# Minibinder design against segregation and condensation protein B from Clostridia

Target sequence: MEEQQMMAVAEAILFIAGDPVPVRSIAEVLDIDVDTAERLMEKMAEAYASQHRGLQLIRINDAYQLVTRPEYGEYIRRFTGATKEQSLSRACLETLAIIAYNQPVTKADIEQLRGVKCDHAIAVLLEKNLIREVGRLDAPGKPKLYGTTELFLKSFGLSSIDDLPPLKPQQAT

Starting binder: DDYDDESYSHTRTFTIDGQTYTQIVRFRRIKDPGTKAYTNELYRATKNLDTGKTRSFLMRMYVSEDGEVSFSFEREEN

Folding the sequences together gives this model.
């Protein structure tokens, strides 16, 4: 199969998937090794980046996804009618930040840091698929451990959790 | 240590993706004398028992007298 045809097949898969597609799955469909599939995807990403198109190909961990380009976000928001009613409350944002930087983390850890109960914030973040259960403690009750999802990475424009910006120590003011 | 501090420490274990971890957790609350402002600190030192790799995390949540919140975060790997 020619490289241009392989790119066309991969593009069709990425378009229909709607979610990040693991590079291993693309490799399996094209009957090529993972390293070759990865090079193919990076070449496609460069091609999208060099053209003035509405889409880009992004990498999230070991997966790829077609998404709209950030510079068109305002137009997309106008079309979709995004509202403040779907934005996260301050409590949810604080809880999400604690999970993102401290994962894996329990509800009790979050509550210790915040000094308030976070059942509702966790429920909202789970419902929005921004966090998930990643494990459980070996302790009475088997408390859940939370971490972020691929949707979190996409929503915040990150390729991996390691791309989280550092938090600077706050000066007492 | 600061006046009016609350703190405790404990050790816990968990398994994620077939790997076993031990973790020391320390909580510390530091109140500013004479105000309602405070800082909550959560420290965790984690060891992956299968690889020997260690990580520590320190997160501080500062709450001002006016209720404004700020975070700082430090991570160390070995």
């Amino acid at each position: 199969m020619e490289e241009q045809q392989m790119m066309a097949v991969a593009e069709a898969i990425l378009f229909i998937a709607g979610d990040p597609v693991p590079v291993r799955s693309i490799a399996e469909v094209l009957d090529i090794d993972v390293d070759t599939a990865e090079r193919l995807m990076e070449k496609m990403a460069e091609a999208y980046a060099s053209q003035h198109r509405g889409l880009q190909l992004i990498r999230i961990n070991d997966a790829y996804q077609l998404v709209t380009r950030p510079e068109y976000g305002e137009y997309i928001r106008r079309f979709t009618g995004a509202t403040k009613e779907q934005s996260l409350s301050r409590a949810c944002l604080e809880t999400l930040a604690i999970i993102a930087y401290n994962q894996p983390v329990t509800k009790a850890d979050i509550e210790q840091l915040r000094g308030v109960k976070c059942d509702h914030a966790i429920a909202v973040l789970l419902e929005k698929n921004l966090i998930r259960e990643v494990g459980r403690l070996d302790a009475p009750g088997k408390p859940k451990l939370y971490g972020t999802t691929e949707l979190f990475l996409k929503s915040f424009g990150l390729s991996s959790i390691d791309d989280l910006p550092p938090l600077k120590p706050q000066q007492a003011t | 240590d600061d006046y009016d501090d609350e703190s405790y420490s404990h050790t816990r274990t968990f398994t994620i993706d077939g790997q076993t971890y031990t973790q020391i957790v320390r909580f510390r609350r530091i109140k500013d004398p004479g105000t309602k402002a405070y800082t909550n600190e959560l420290y965790r030192a984690t060891k992956n028992l299968d690889t020997g790799k260690t990580r520590s995390f320190l997160m501080r949540m500062y709450v001002s007298e006016d209720g404004e919140v700020s975070f700082s975060f430090e991570r160390e790997e070995n």

All structures and binding outcomes here are computed predictions, with no experimental measurements behind them.

## Trial 1: F73M/E74R

The F73M/E74R variant was expected to bind less tightly than the parent sequence, here the starting binder. On binder strand 5, M73 packed against target Y101 and L167 as F73 had, while position 74 made no lasting contact before or after. Binder F71 also reached target L167. These contacts did not explain the loss.

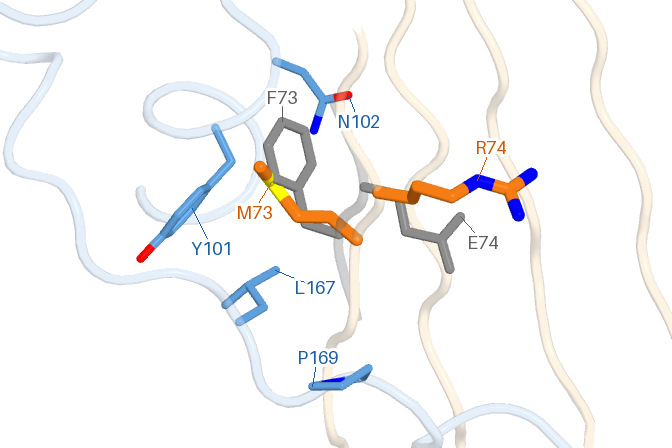
F73M/E74R near target Y101, N102, L167 and P169, with old side chains in gray, new ones in orange and target residues in blue. Dashes in these pictures mark polar contacts in a single prediction; only those that persist from model to model count as bonds in the text.

## Trial 2: F14L/R44W

The F14L/R44W form was predicted to perform far worse than the parent sequence, and could not be placed reliably on the target. Binder F14, on strand 1, had rested against target P104, L137 and L145. Binder R44, on strand 3, had hydrogen-bonded to target N102 and the P104 backbone. Either the smaller leucine or the bulky tryptophan could have upset the fit.

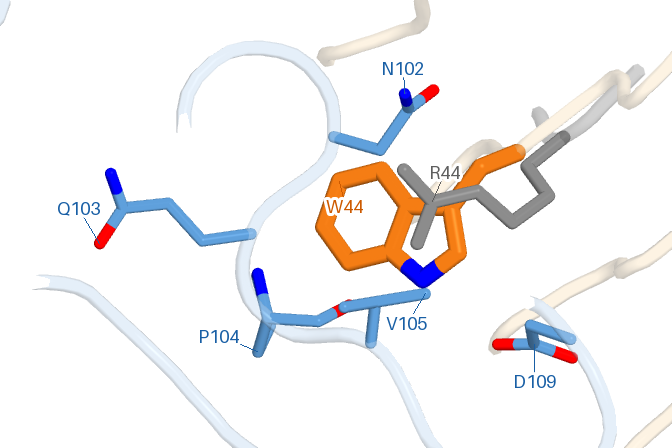
R44W laid onto the parent's pose, near target N102, P104 and D109.

## Trial 3: R12F/R44Q

The computed binding call for R12F/R44Q was a large loss, with no dependable pose. Binder R12, on strand 1, had formed a salt bridge with target D109 and lain against target L137. Phenylalanine cannot pair with an acid, and glutamine shortened and neutralized binder position 44. Removing positive charge may have hurt, but the replacements could not be judged separately.

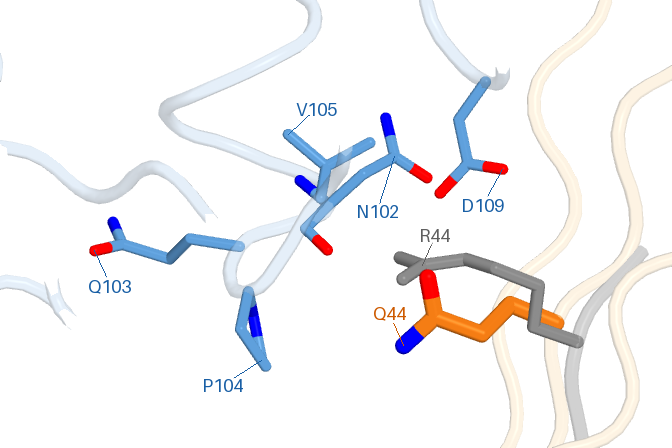
R44Q laid onto the parent's pose, near target N102, P104 and D109.

## Trial 4: M61Y/E74I

The modelled interaction of M61Y/E74I was far weaker than that of the parent sequence, and its pose was uncertain. Binder M61, on strand 4, had packed against target helix residues L113 and R114, whereas binder E74 had no stable partner. A rigid ring crowding the space of a flexible methionine was the likelier cause, though this was not isolated.

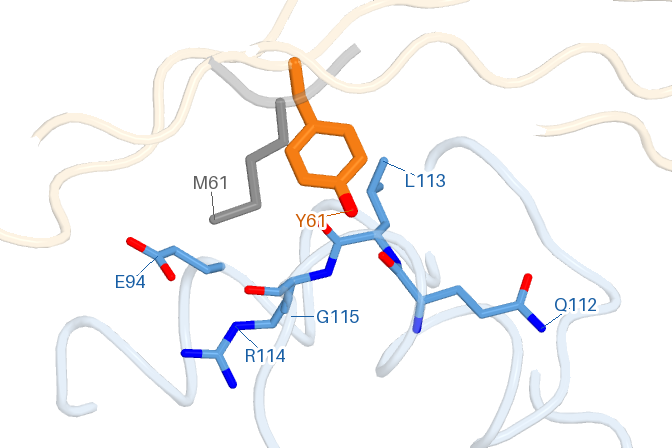
M61Y laid onto the parent's pose, near target E94, L113 and R114.

## Trial 5: R12M/E41I

The R12M/E41I variant was expected to bind far less tightly than the parent sequence, and had no trustworthy placement. Methionine preserved much of binder R12's length but not the charge that paired with target D109. Binder E41, on strand 3, had only grazed target L113, so suspicion fell mainly on the missing salt bridge.

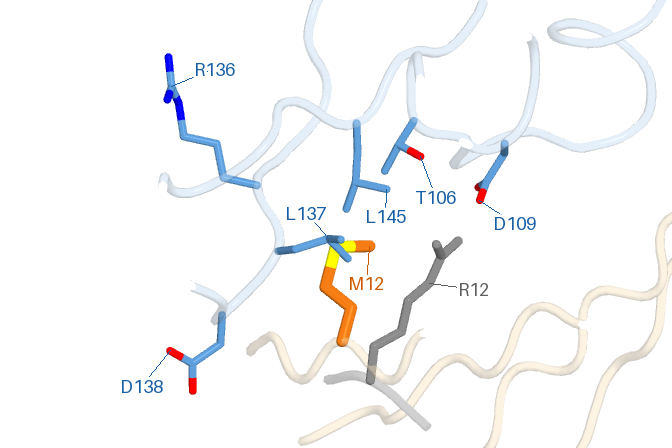
R12M laid onto the parent's pose, near target D109, L137 and D138.

## Trial 6: F71M

The F71M form was predicted to perform better than the parent sequence. On binder strand 5, F71 had lain against target E94 and I98, while M71 settled against A97 on the same helix. Binder M61 now reached target I98, and binder L42 reached target L113. The slimmer, flexible side chain may have let its hydrophobic neighbours seat more closely. F71M was carried forward into the parent sequence.

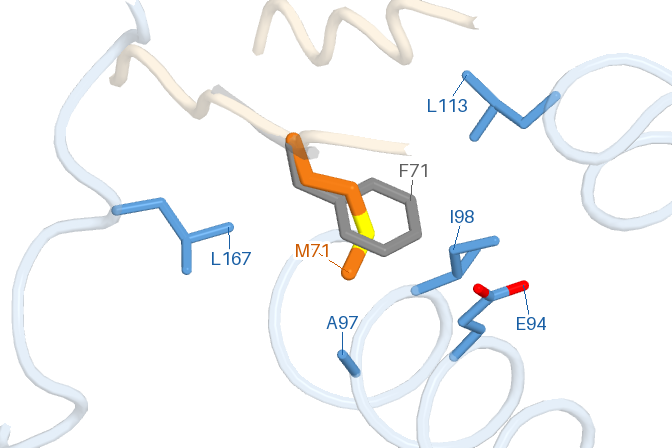
F71M near target E94, A97 and I98.

## Trial 7: F14H/F27A

The computed call for F14H/F27A was a large loss of binding, without a reliable pose. Histidine put a smaller, polar ring where binder F14 had met the nonpolar target residues P104, L137 and L145. Alanine removed the ring of binder F27, on strand 2, which had covered target Q112. Either replacement could have cost important packing.

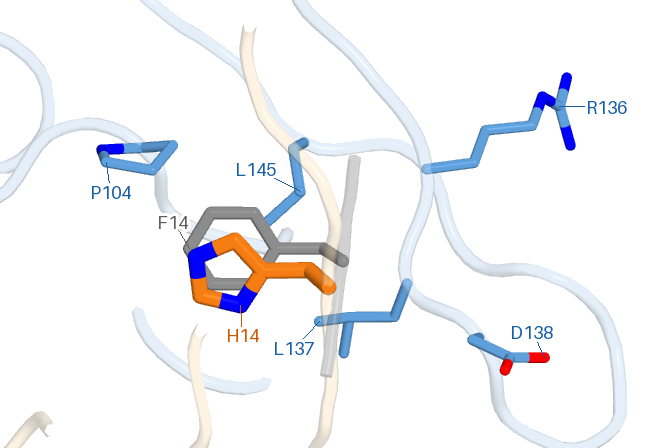
F14H near target P104, L137 and L145.

## Trial 8: F27Y/F73I

The predicted interaction of F27Y/F73I lost strength against the parent sequence. Binder Y27 stayed on target Q112 and added packing and a hydrogen bond with target D109. Binder I73 still touched target Y101 and L167. Elsewhere, binder M61 gained target E94, but binder S72 lost target P169. The branched isoleucine may have shifted strand 5 enough to outweigh the new bond.

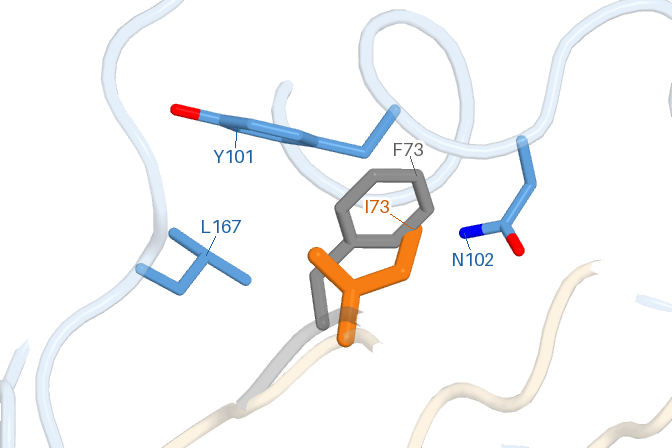
F73I near target Y101, N102 and L167.

## Trial 9: Q19V/F57N

The Q19V/F57N variant was expected to bind more tightly than the parent sequence. Binder position 19, on strand 2, had no persistent target contact in either form. On strand 4, F57 had brushed target Y101, and N57 brushed target N102 instead. Binder M59 gained packing with target Y101, while binder M61 traded target I98 for E94. Any benefit was probably indirect and could not be assigned to one replacement. Both were carried forward.

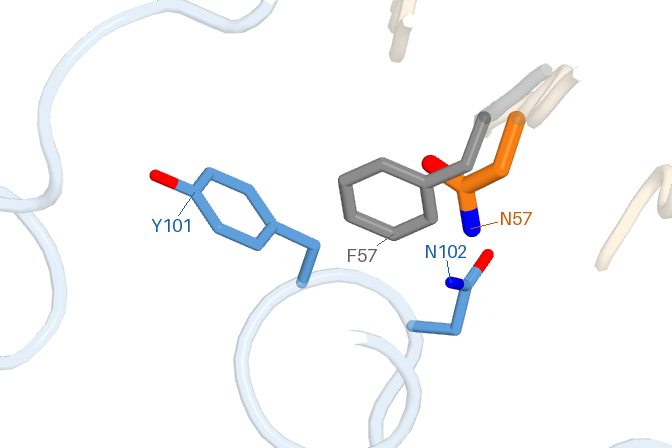
F57N near target Y101 and N102.

## Trial 10: F14Q

The F14Q form performed far worse in prediction than the parent sequence. Binder Q14 still reached target L137 and L145 but no longer packed against P104. This lone replacement showed that position 14 mattered, probably because a polar amide could not cover the hydrophobic patch as a phenyl ring did.

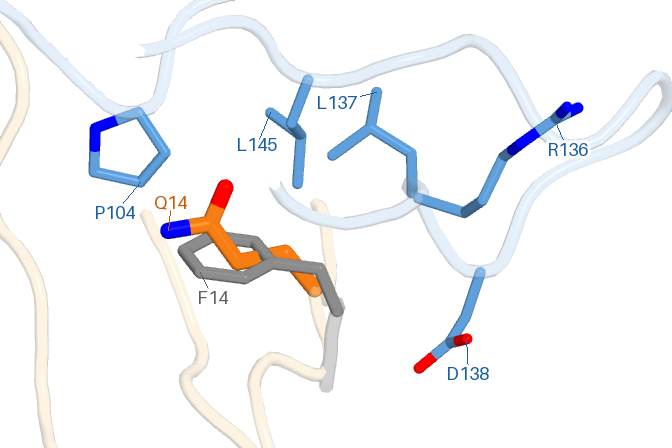
F14Q near target P104, L137 and L145.

## Trial 11: M59R/G67S

The predicted binding call for M59R/G67S was a large loss. Binder M59, on strand 4, had nestled among target I98, Y101, N102 and L113. R59 gave up that packing for hydrogen bonds to target N102 and the Y101 backbone. On binder strand 5, G67S removed a faint contact with target R90, and several nearby contacts also shifted. A charge in a largely hydrophobic site was the most plausible cause, though it was not tested alone.

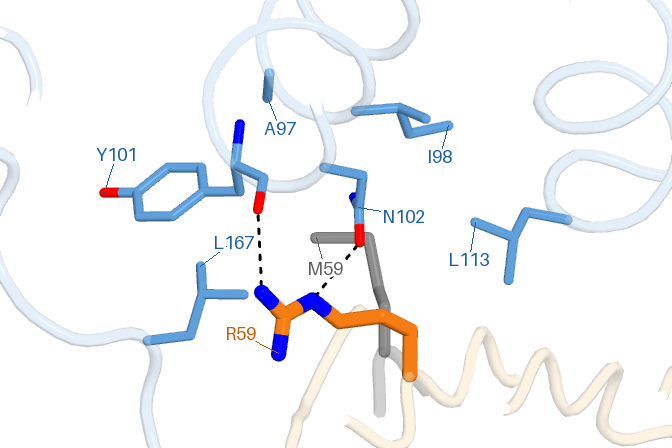
M59R near target I98, Y101, N102 and L113.

## Trial 12: F73L

The modelled interaction of F73L kept about the strength of the parent sequence. Binder L73 retained packing with target Y101 and L167, though not F73's contact with N102 or its backbone hydrogen bond to L167. Binder M59 also lost target Y101, and binder S72 lost target P169. An aromatic ring thus seemed dispensable here, and the P169 contact looked a weaker explanation for trial 8. The parent sequence kept F73.

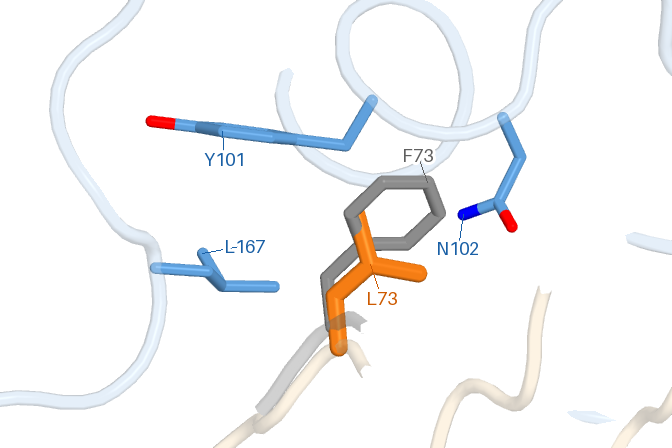
F73L near target Y101, N102 and L167.

## Trial 13: R12F/S72V

The R12F/S72V variant was expected to bind far less tightly than the parent sequence, and its position on the target was unresolved. Binder S72, on strand 5, had touched target P169, and R12F again removed the charge facing target D109. Similar failures with different accompanying replacements pointed to binder R12, without proving it responsible.

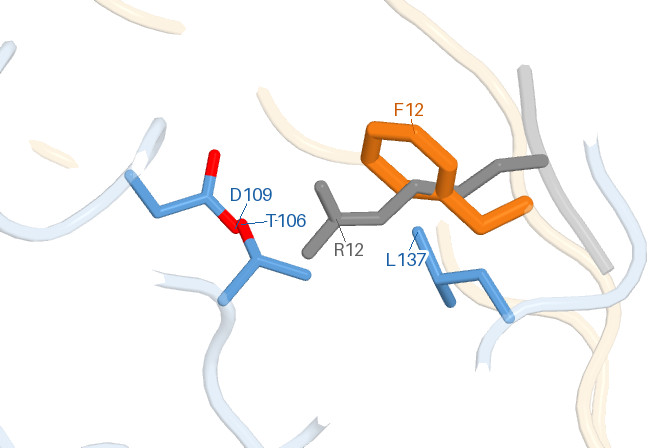
R12F near target T106, D109 and L137.

## Trial 14: T15E/N57F

The T15E/N57F form was predicted to perform worse than the parent sequence. Binder position 15, on strand 1, only skimmed target G135 and R136 before and after, and the restored F57 skimmed target Y101 and N102. Binder E68 even gained a salt bridge with target R90. The contacts left the loss unexplained, although it was consistent with N57 having helped in trial 9.

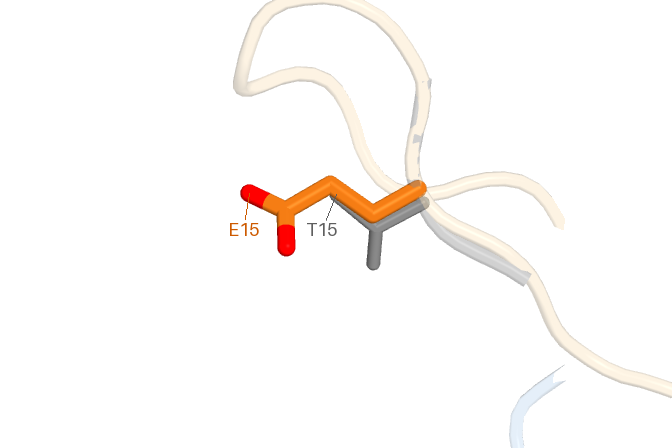
T15E, with no target residue close enough to be drawn.

## Trial 15: F27Y/R44L

The computed binding call for F27Y/R44L was a gain over the parent sequence. Binder Y27 again hydrogen-bonded to target D109 and packed against D109 and Q112. Binder L44 gave up arginine's hydrogen bonds to the target N102 and P104 backbone, and only lightly touched N102 and V105. Binder L42 gained target N102 and binder M61 regained target I98, while binder Y8 left target Q112 and binder M59 left target N102.

R44 therefore appeared unnecessary in this setting. The tyrosine hydroxyl suited the target's acidic side chain, but F27Y had also been part of the loss in trial 8, so neither replacement earned sole credit. Both were carried forward.

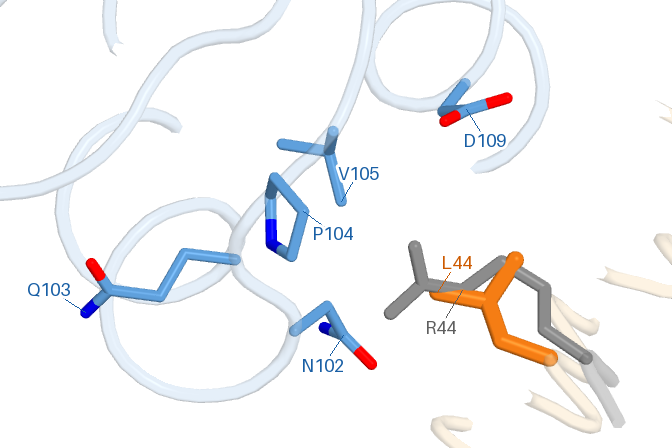
R44L near target N102, P104 and V105.

## Trial 16: Y27V/L42R

The predicted interaction of Y27V/L42R lost strength against the parent sequence. Binder V27 kept target Q112 but lost its hydrogen bond and packing with target D109. On binder strand 3, R42 formed a salt bridge with that aspartate and still touched target L113, but lost target N102. Binder M59 traded target Y101 for N102, and binder M61 lost target I98. The new charge pair apparently did not repay the lost contacts.

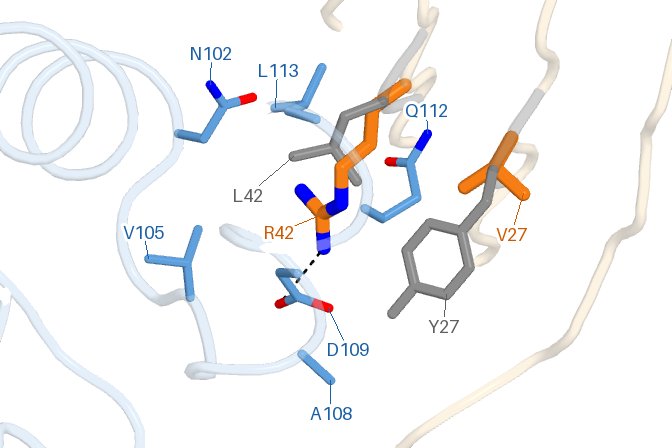
Y27V/L42R near target N102, D109, Q112 and L113.

## The final design and what the target favors

The best design came from trial 15 and carried Q19V/F27Y/R44L/F57N/F71M. It was predicted to bind far better than the starting binder, with a confidently modelled interface.

Final binder: DDYDDESYSHTRTFTIDGVTYTQIVRYRRIKDPGTKAYTNELYLATKNLDTGKTRSNLMRMYVSEDGEVSMSFEREEN

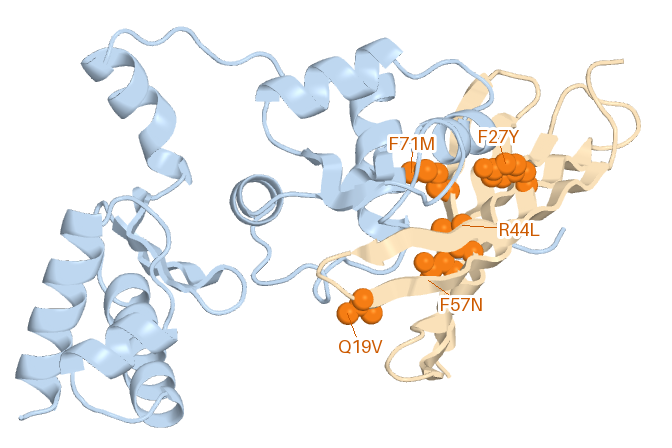
The whole final complex, with the target in pale blue, the binder in pale orange and side chains that differ from the start as orange spheres.

The predictions favored a phenyl ring at binder position 14, covering target P104, L137 and L145. Beside it, binder I16 packed against target P104 and binder T13 made a backbone hydrogen bond with target D138. Target D109 was best served by arginine at binder position 12 and tyrosine at 27, although neither was tested alone.

The target's helical surface around I98, Y101 and L113 favored flexible or aliphatic hydrophobic side chains: binder L42, M59 and M61, with N40 hydrogen-bonding to the target L113 backbone. Methionine was preferred to phenylalanine at binder position 71, perhaps for the room it left. Target Y101 and L167 accepted phenylalanine or leucine at binder position 73, while methionine and isoleucine appeared only in weaker paired variants.

The clearest thing to avoid was a polar residue at binder position 14. Paired replacements also argued against removing R12, placing arginine at 42 or 59, or putting a bulky ring at 61. Added hydrogen bonds and salt bridges did not reliably improve predicted binding, particularly when they came at the expense of hydrophobic packing.